Target, a thioredoxin domain-containing protein from Sphingobacteriaceae: MKKLLLIPVMIWGTIVTESQIDSAAYEPNNLTIEKPPVKIESITFIENTYSIALKKAKAEHKYLFVDAYATWCGPCRQLKNTTFKDSKTADYFNKNFVNLSVDMEKGEGVGLASKWEVQEYPTLLILDDNGKVLFRSIGYLDARQLMAFGKKAFNSVLK

Starting design, a 64-residue minibinder: MIRILKWIDRQLGIISLQLYYRLNRVRQSRRARSRRGQREIRRLQRIIRILFRIQRRIHRILEQ

Here is the predicted structure of the unmutated complex.
């Protein structure tokens, strides 16, 4: 039934949609301040610069989360378009990891694919701050599965 | 010829993602604990790996 339509939403979405202007909506006058309005819409990745990510991880005493991908990989694009944009997952990963995204077929990624023994894409890795691979997951994960993967690093390693 | 390879690659990518969705559903179901569920998980993983290898070969050809 076409009536579910969508239509009411589309009418608002095209011109006055707050989704385009609402944005930040930071309200200085809101004194009920328990929560700063932190908007994390996706995992923030360092792109294709392993040395910078590793140095940041050392400085902040965090593990690295690595998205080892190739541009032609459909499941890799799906991760980037859905899973990595889940707000709850993004908040968790941005808080607890230094996040690195590397194209395994270009630049330093070619050598890193060998170093990390990445044979299939996507491969998701958790490294310690010395670059040692602690955990590995091959293939597409949804947000729940990615959250579980990330929490694995703190259940077995921090203790 | 190149167009056909690109089309095949696109189809394999779509199929792989659909297989991952099925794999995830089995993993989240009660069947994941059963022998049958585990066999299905392994079979899906094998198929996905085969498709990946074909796609990688296609992309090596397309980049020639």

The target site comprised loops around W72, E120 and Y140, together with the helical residues P75, Q78 and Q145. The binder's first helix lay against target P75, Q78, Y140 and Q145, and its second against target W72 and Q119 to Y121. All structures and binding effects here were predicted by computation, and none was measured experimentally.

The first mutant combined N24Y and H59I. Binder N24 had hydrogen-bonded to target Q145, and H59 had rested on target W72. With these mutations applied, binding was predicted to weaken. The mutant could not be placed reliably, so no contacts were available to show which change was responsible.

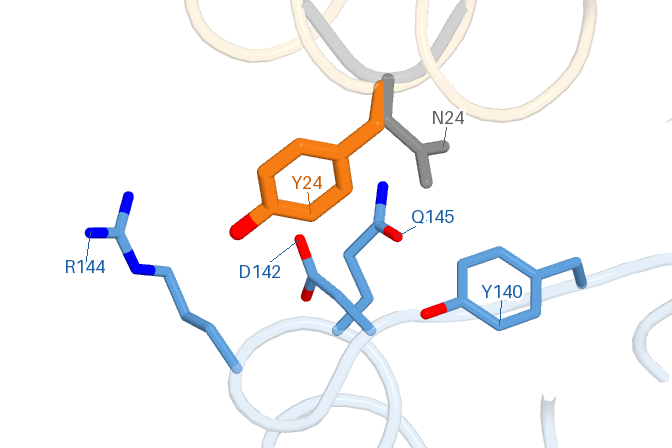
N24Y overlaid on the earlier pose, with the old side chain gray, the new one orange, and target Y140, D142, R144 and Q145 blue. Throughout, dashed lines are the polar contacts of just the one model drawn; the text counts only contacts that most of the models share.

Y20L and R56I came next. Binder Y20 had covered target P75, G139 and Y140, while R56 had leaned on target W72. Against the reference (the best design so far, here the start), the pair was predicted to be far worse. No dependable pose emerged. Both replacements were shorter and may have left those surfaces poorly covered.

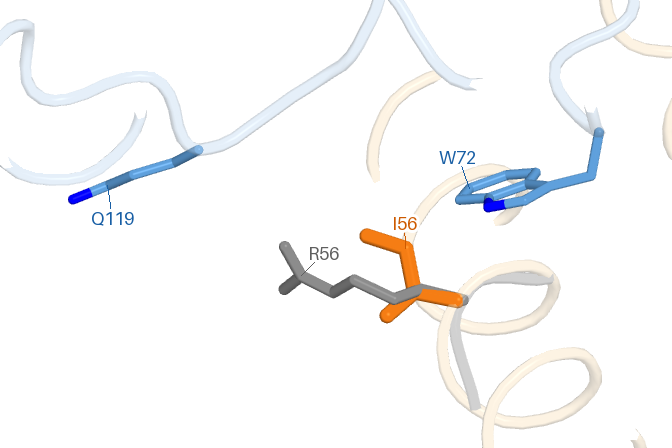
R56I overlaid on the reference pose, beside target W72 and Q119.

S16L replaced a first-helix serine that only grazed target P75. The predicted consequence was stronger binding, and the mutant became the reference. L16 settled against the proline, probably giving its nonpolar ring a better partner than serine. Packing of binder R49 on target E120 and of binder F52 on target Q119 was lost.

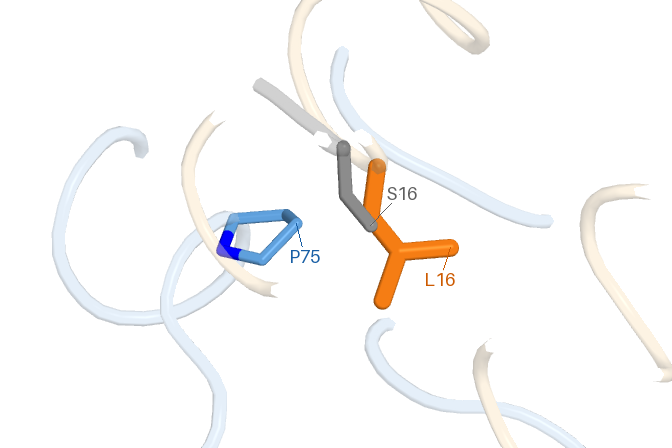
S16L beside target P75.

Y21D changed a first-helix tyrosine that lay against target Y140. With aspartate there, binding was expected to weaken greatly. D21 held no lasting contact, although binder Y20 gained a hydrogen bond to the backbone of target Y121, and R49 again met target E120. A short, charged side chain was probably a poor neighbour for the target's aromatic ring.

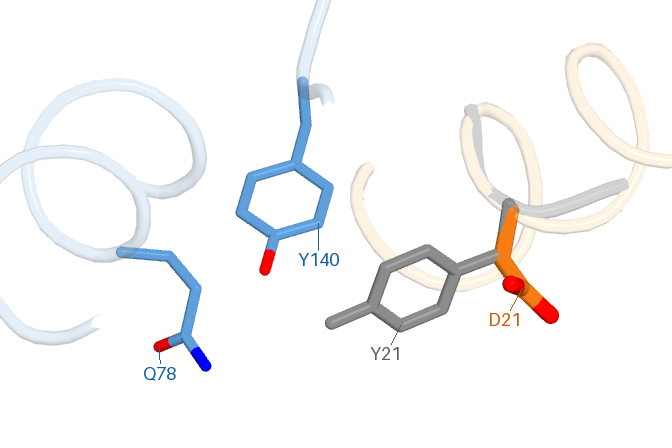
Y21D with target Q78 and Y140.

Y20T and F52K altered an aromatic residue on each helix. Y20 had touched target P75, G139 and Y140, and binder F52 had touched target W72, E120 and Y121. The prediction was far worse than for the reference. The binding arrangement was uncertain, plausibly because a small polar residue and a charged one could not replace two broad rings.

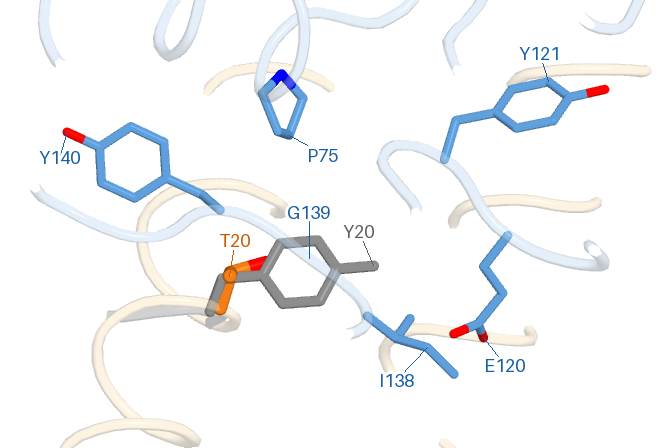
Y20T overlaid on the reference pose, near target P75, G139 and Y140.

Another mutant combined Y20L, Q45H and H59F. Y20 had sat on target P75, G139 and Y140; on the second helix, Q45 had made no stable contact and H59 had touched target W72. The computed consequence was weaker binding. The pose shifted, with L20 keeping target P75 and G139, H45 hydrogen-bonding to target E120, and F59 meeting target T71 and W72. Other gains included a salt bridge from binder D9 to target R77. However, binder positions 20 and 21 both lost target Y140, which may have outweighed the additions.

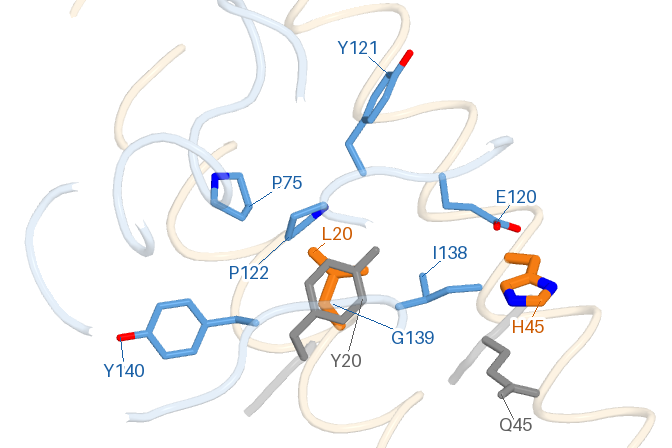
Y20L and Q45H with target P75, E120, G139 and Y140.

F52R alone replaced the ring seated against target W72, E120 and Y121. When it was applied, predicted binding fell sharply. No trustworthy pose was obtained, but the result suggested that this largely aromatic patch needed a nonpolar partner more than a countercharge for target E120.

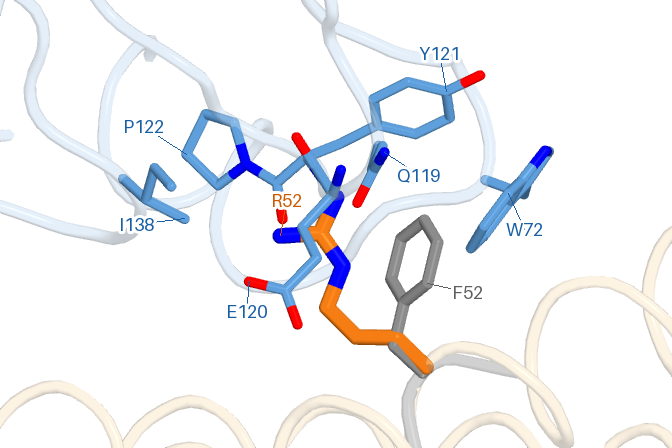
F52R overlaid on the reference pose, among target W72, E120 and Y121.

Y21I returned to the binder tyrosine resting on target Y140. Compared with the reference, the mutant was predicted to bind better, and it was carried forward. I21 kept that contact, and binder Y20 gained a hydrogen bond to target E120. Taken with Y21D, this implied that position 21 needed hydrophobic surface but did not require a ring.

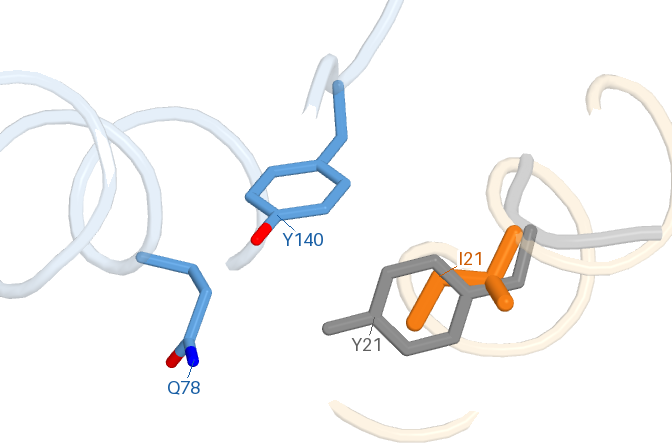
Y21I with target Q78 and Y140.

F52V and R56F in effect moved a phenyl ring one turn along the second helix. F52 had met target W72, E120 and Y121, and binder R56 had met target W72. The modelled consequence was weaker binding. F56 reached both target rings, W72 and Y121, but V52 kept only target E120. The new ring apparently could not make up for the one removed, although the mutations were not tested separately.

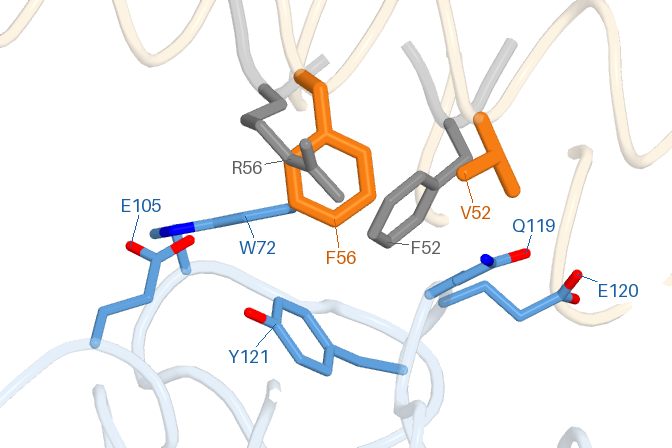
R56F and F52V with target W72, E120 and Y121.

Y20R and N24Q changed residues a turn apart on the first helix. Y20 had covered target P75, G139 and Y140 and bonded to E120, while binder N24 had hydrogen-bonded to target Q145 and the Y140 backbone. With both applied, binding was predicted to become much weaker. Without a reliable pose, losing the ring could not be separated from lengthening the amide side chain.

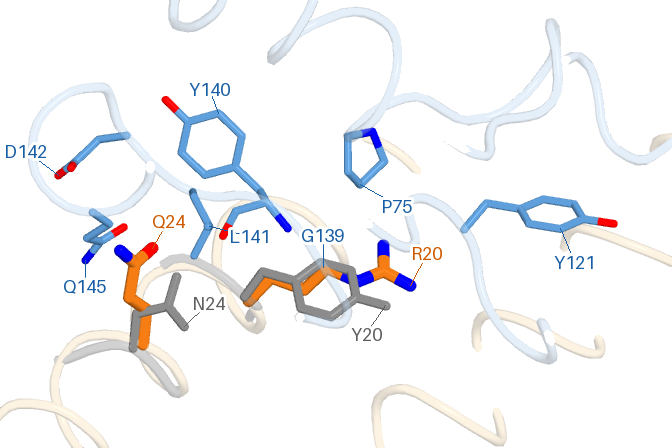
Y20R and N24Q overlaid on the reference pose, near target P75, Y140 and Q145.

N24W changed only the asparagine that bonded to target Q145 and the Y140 backbone. It was predicted to be far worse than the reference, and its placement on the target remained uncertain. A bulky indole probably could neither fit the same space nor reproduce the small amide's hydrogen bonds.

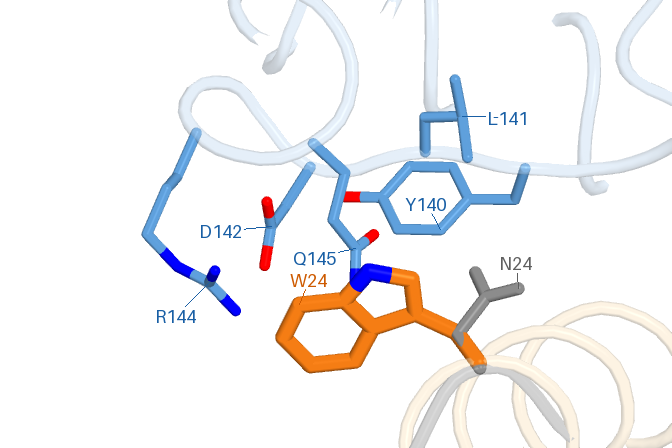
N24W overlaid on the reference pose, beside target Y140, L141 and Q145.

N24Y was then paired with R49Y. Binder N24 had held its bonds to target Q145 and the Y140 backbone, whereas R49, on the second helix, had only brushed target E120. The expected consequence was much weaker binding. Y24 lay against target L141 and Q145 without either hydrogen bond, Y49 rested on target E120, and binder Q28 lost its hold on target Q145. As with N24W, disruption of this polar cluster was a likely cause, though R49Y may also have contributed.

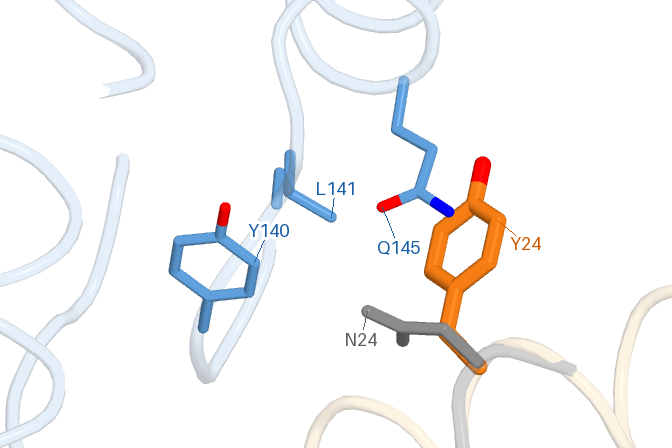
N24Y with target Y140, L141 and Q145.

R56K exchanged the arginine lying on target W72 for another positively charged residue. With lysine in place, predicted binding stayed about the same, and the reference was retained. K56 also lay on the tryptophan, suggesting that a long aliphatic stem could serve this contact without the guanidinium group.

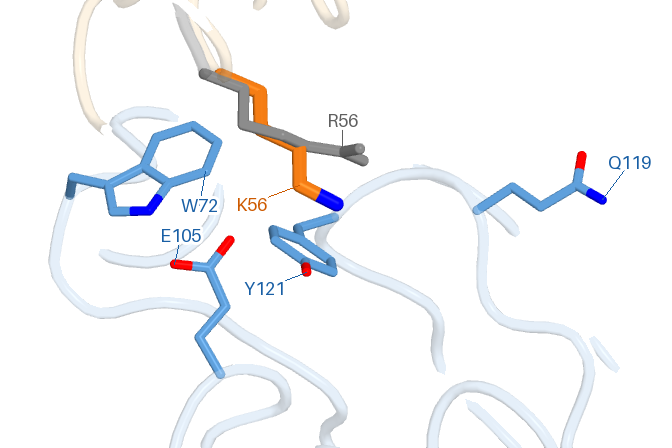
R56K with target W72, E105 and Y121.

L17M, N24L and I48L were made together. Binder L17 had touched target P75, Q78 and Y140, N24 had bonded to target Q145 and the Y140 backbone, and I48 had scarcely reached target E120. Against the reference, the computed result was far worse. M17 kept the same partners, L48 had no lasting contact, and L24 touched target Y140 without hydrogen bonds. Binder L16 and I21 came away from the target and Y20 lost its bond to target E120, although Q28 bonded to target D142 and R49 met target E120. Since leucine is close to asparagine in size, the result hinted that polarity mattered at position 24, but no single mutation could be blamed.

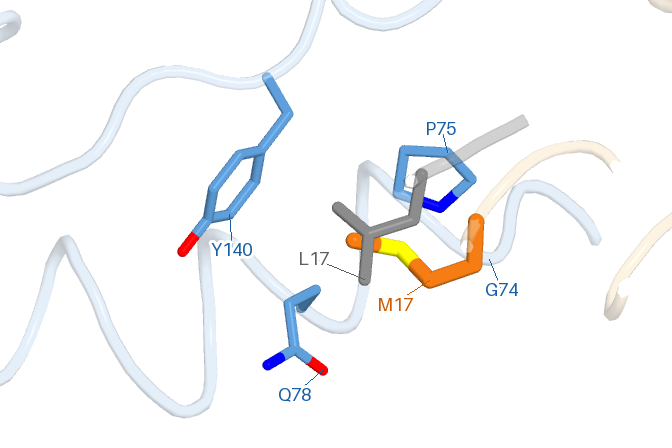
L17M with target G74, P75, Q78 and Y140.

F52R was repeated, now with I21 present, again replacing the ring that met target W72, E120 and Y121. The predicted consequence was greatly weakened binding, with no credible pose. The same result in both backgrounds supported the inference that arginine did not suit this patch.

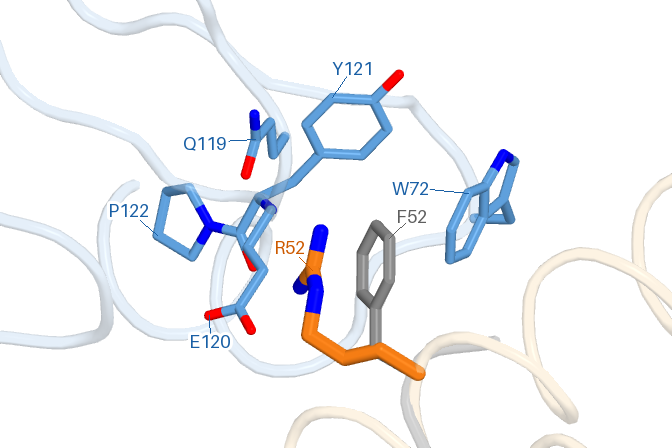
F52R overlaid on the reference pose, near target W72, Q119, E120 and Y121.

G13D and Q28E placed acidic residues at either end of the first helix's contact strip. G13 had lightly touched target G74 and P75, and Q28 had hydrogen-bonded to target Q145. When both were applied, binding was predicted to strengthen, and the mutant became the reference. D13 bonded to the backbone of target G74 and formed a salt bridge with target R77, while E28 kept target Q145 and added a salt bridge to target R144. Binder L16 lost target P75. Matching the target's flanking arginines probably explained the gain, though each mutation's share was unknown.

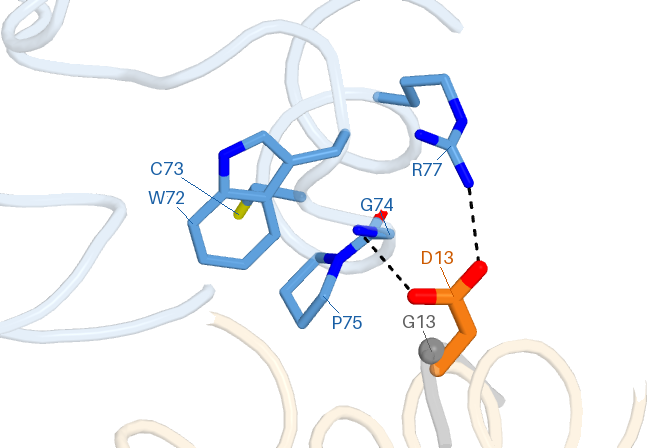
G13D with target G74, P75 and R77.

D9S, R56Y and E63A followed. Binder D9 had made no stable contact, R56 had lain on target W72 with a salt bridge to target E105, and binder E63 had sat close to that same negative charge. The mutant was predicted to be better than the reference and was kept. Y56 covered target W72 and Y121, neither S9 nor A63 held a lasting contact, and binder L17 lost target P75. Added aromatic packing and relief of charge repulsion were both plausible reasons. Unlike the earlier mutant with R56F, this one gained a ring at position 56 while retaining F52.

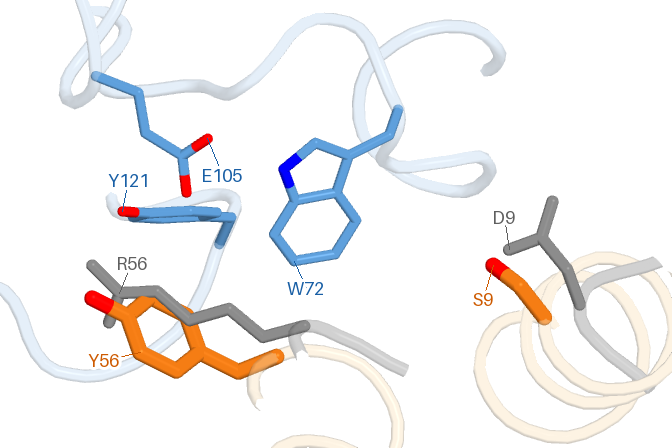
R56Y and D9S, with target W72, E105 and Y121 drawn.

That mutant was the best overall, carrying D9S, G13D, S16L, Y21I, Q28E, R56Y and E63A. It was predicted to bind far better than the start, and its interface was modelled with confidence.

Final design: MIRILKWISRQLDIILLQLYIRLNRVRESRRARSRRGQREIRRLQRIIRILFRIQYRIHRILAQ

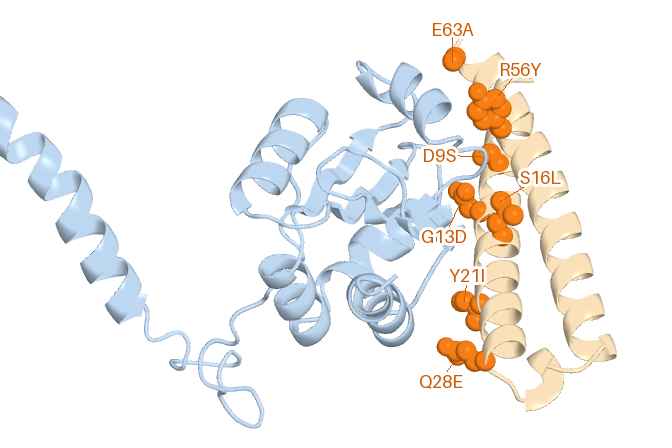
The final complex, with the target pale blue, the binder pale orange, and side chains that differ from the start as orange spheres.

The predictions favored a nonpolar centre bordered by matched polar contacts. On the binder's first helix, L17, Y20 and I21 together covered target P75, Q78 and Y140, while the small amide of binder N24 bonded to target Q145 and the Y140 backbone. Leucine at position 16 helped when introduced, although its contact did not persist. On the second helix, the favored arrangement set aromatic F52 and Y56 against target W72 and Y121, with binder Q55 and H59 also on the tryptophan. At the edges, acidic residues at binder positions 13 and 28 met target R77 and R144, and binder R49 and R60 paired with target E120 and E105. The clearest things to avoid were arginine at 52, aspartate at 21 and a bulky ring at 24; an acid at 63, near target E105, was a less certain liability. Every mutant that replaced Y20, N24 or F52 was predicted to bind worse, so the predictions favored keeping all three, although Y20 was never changed alone.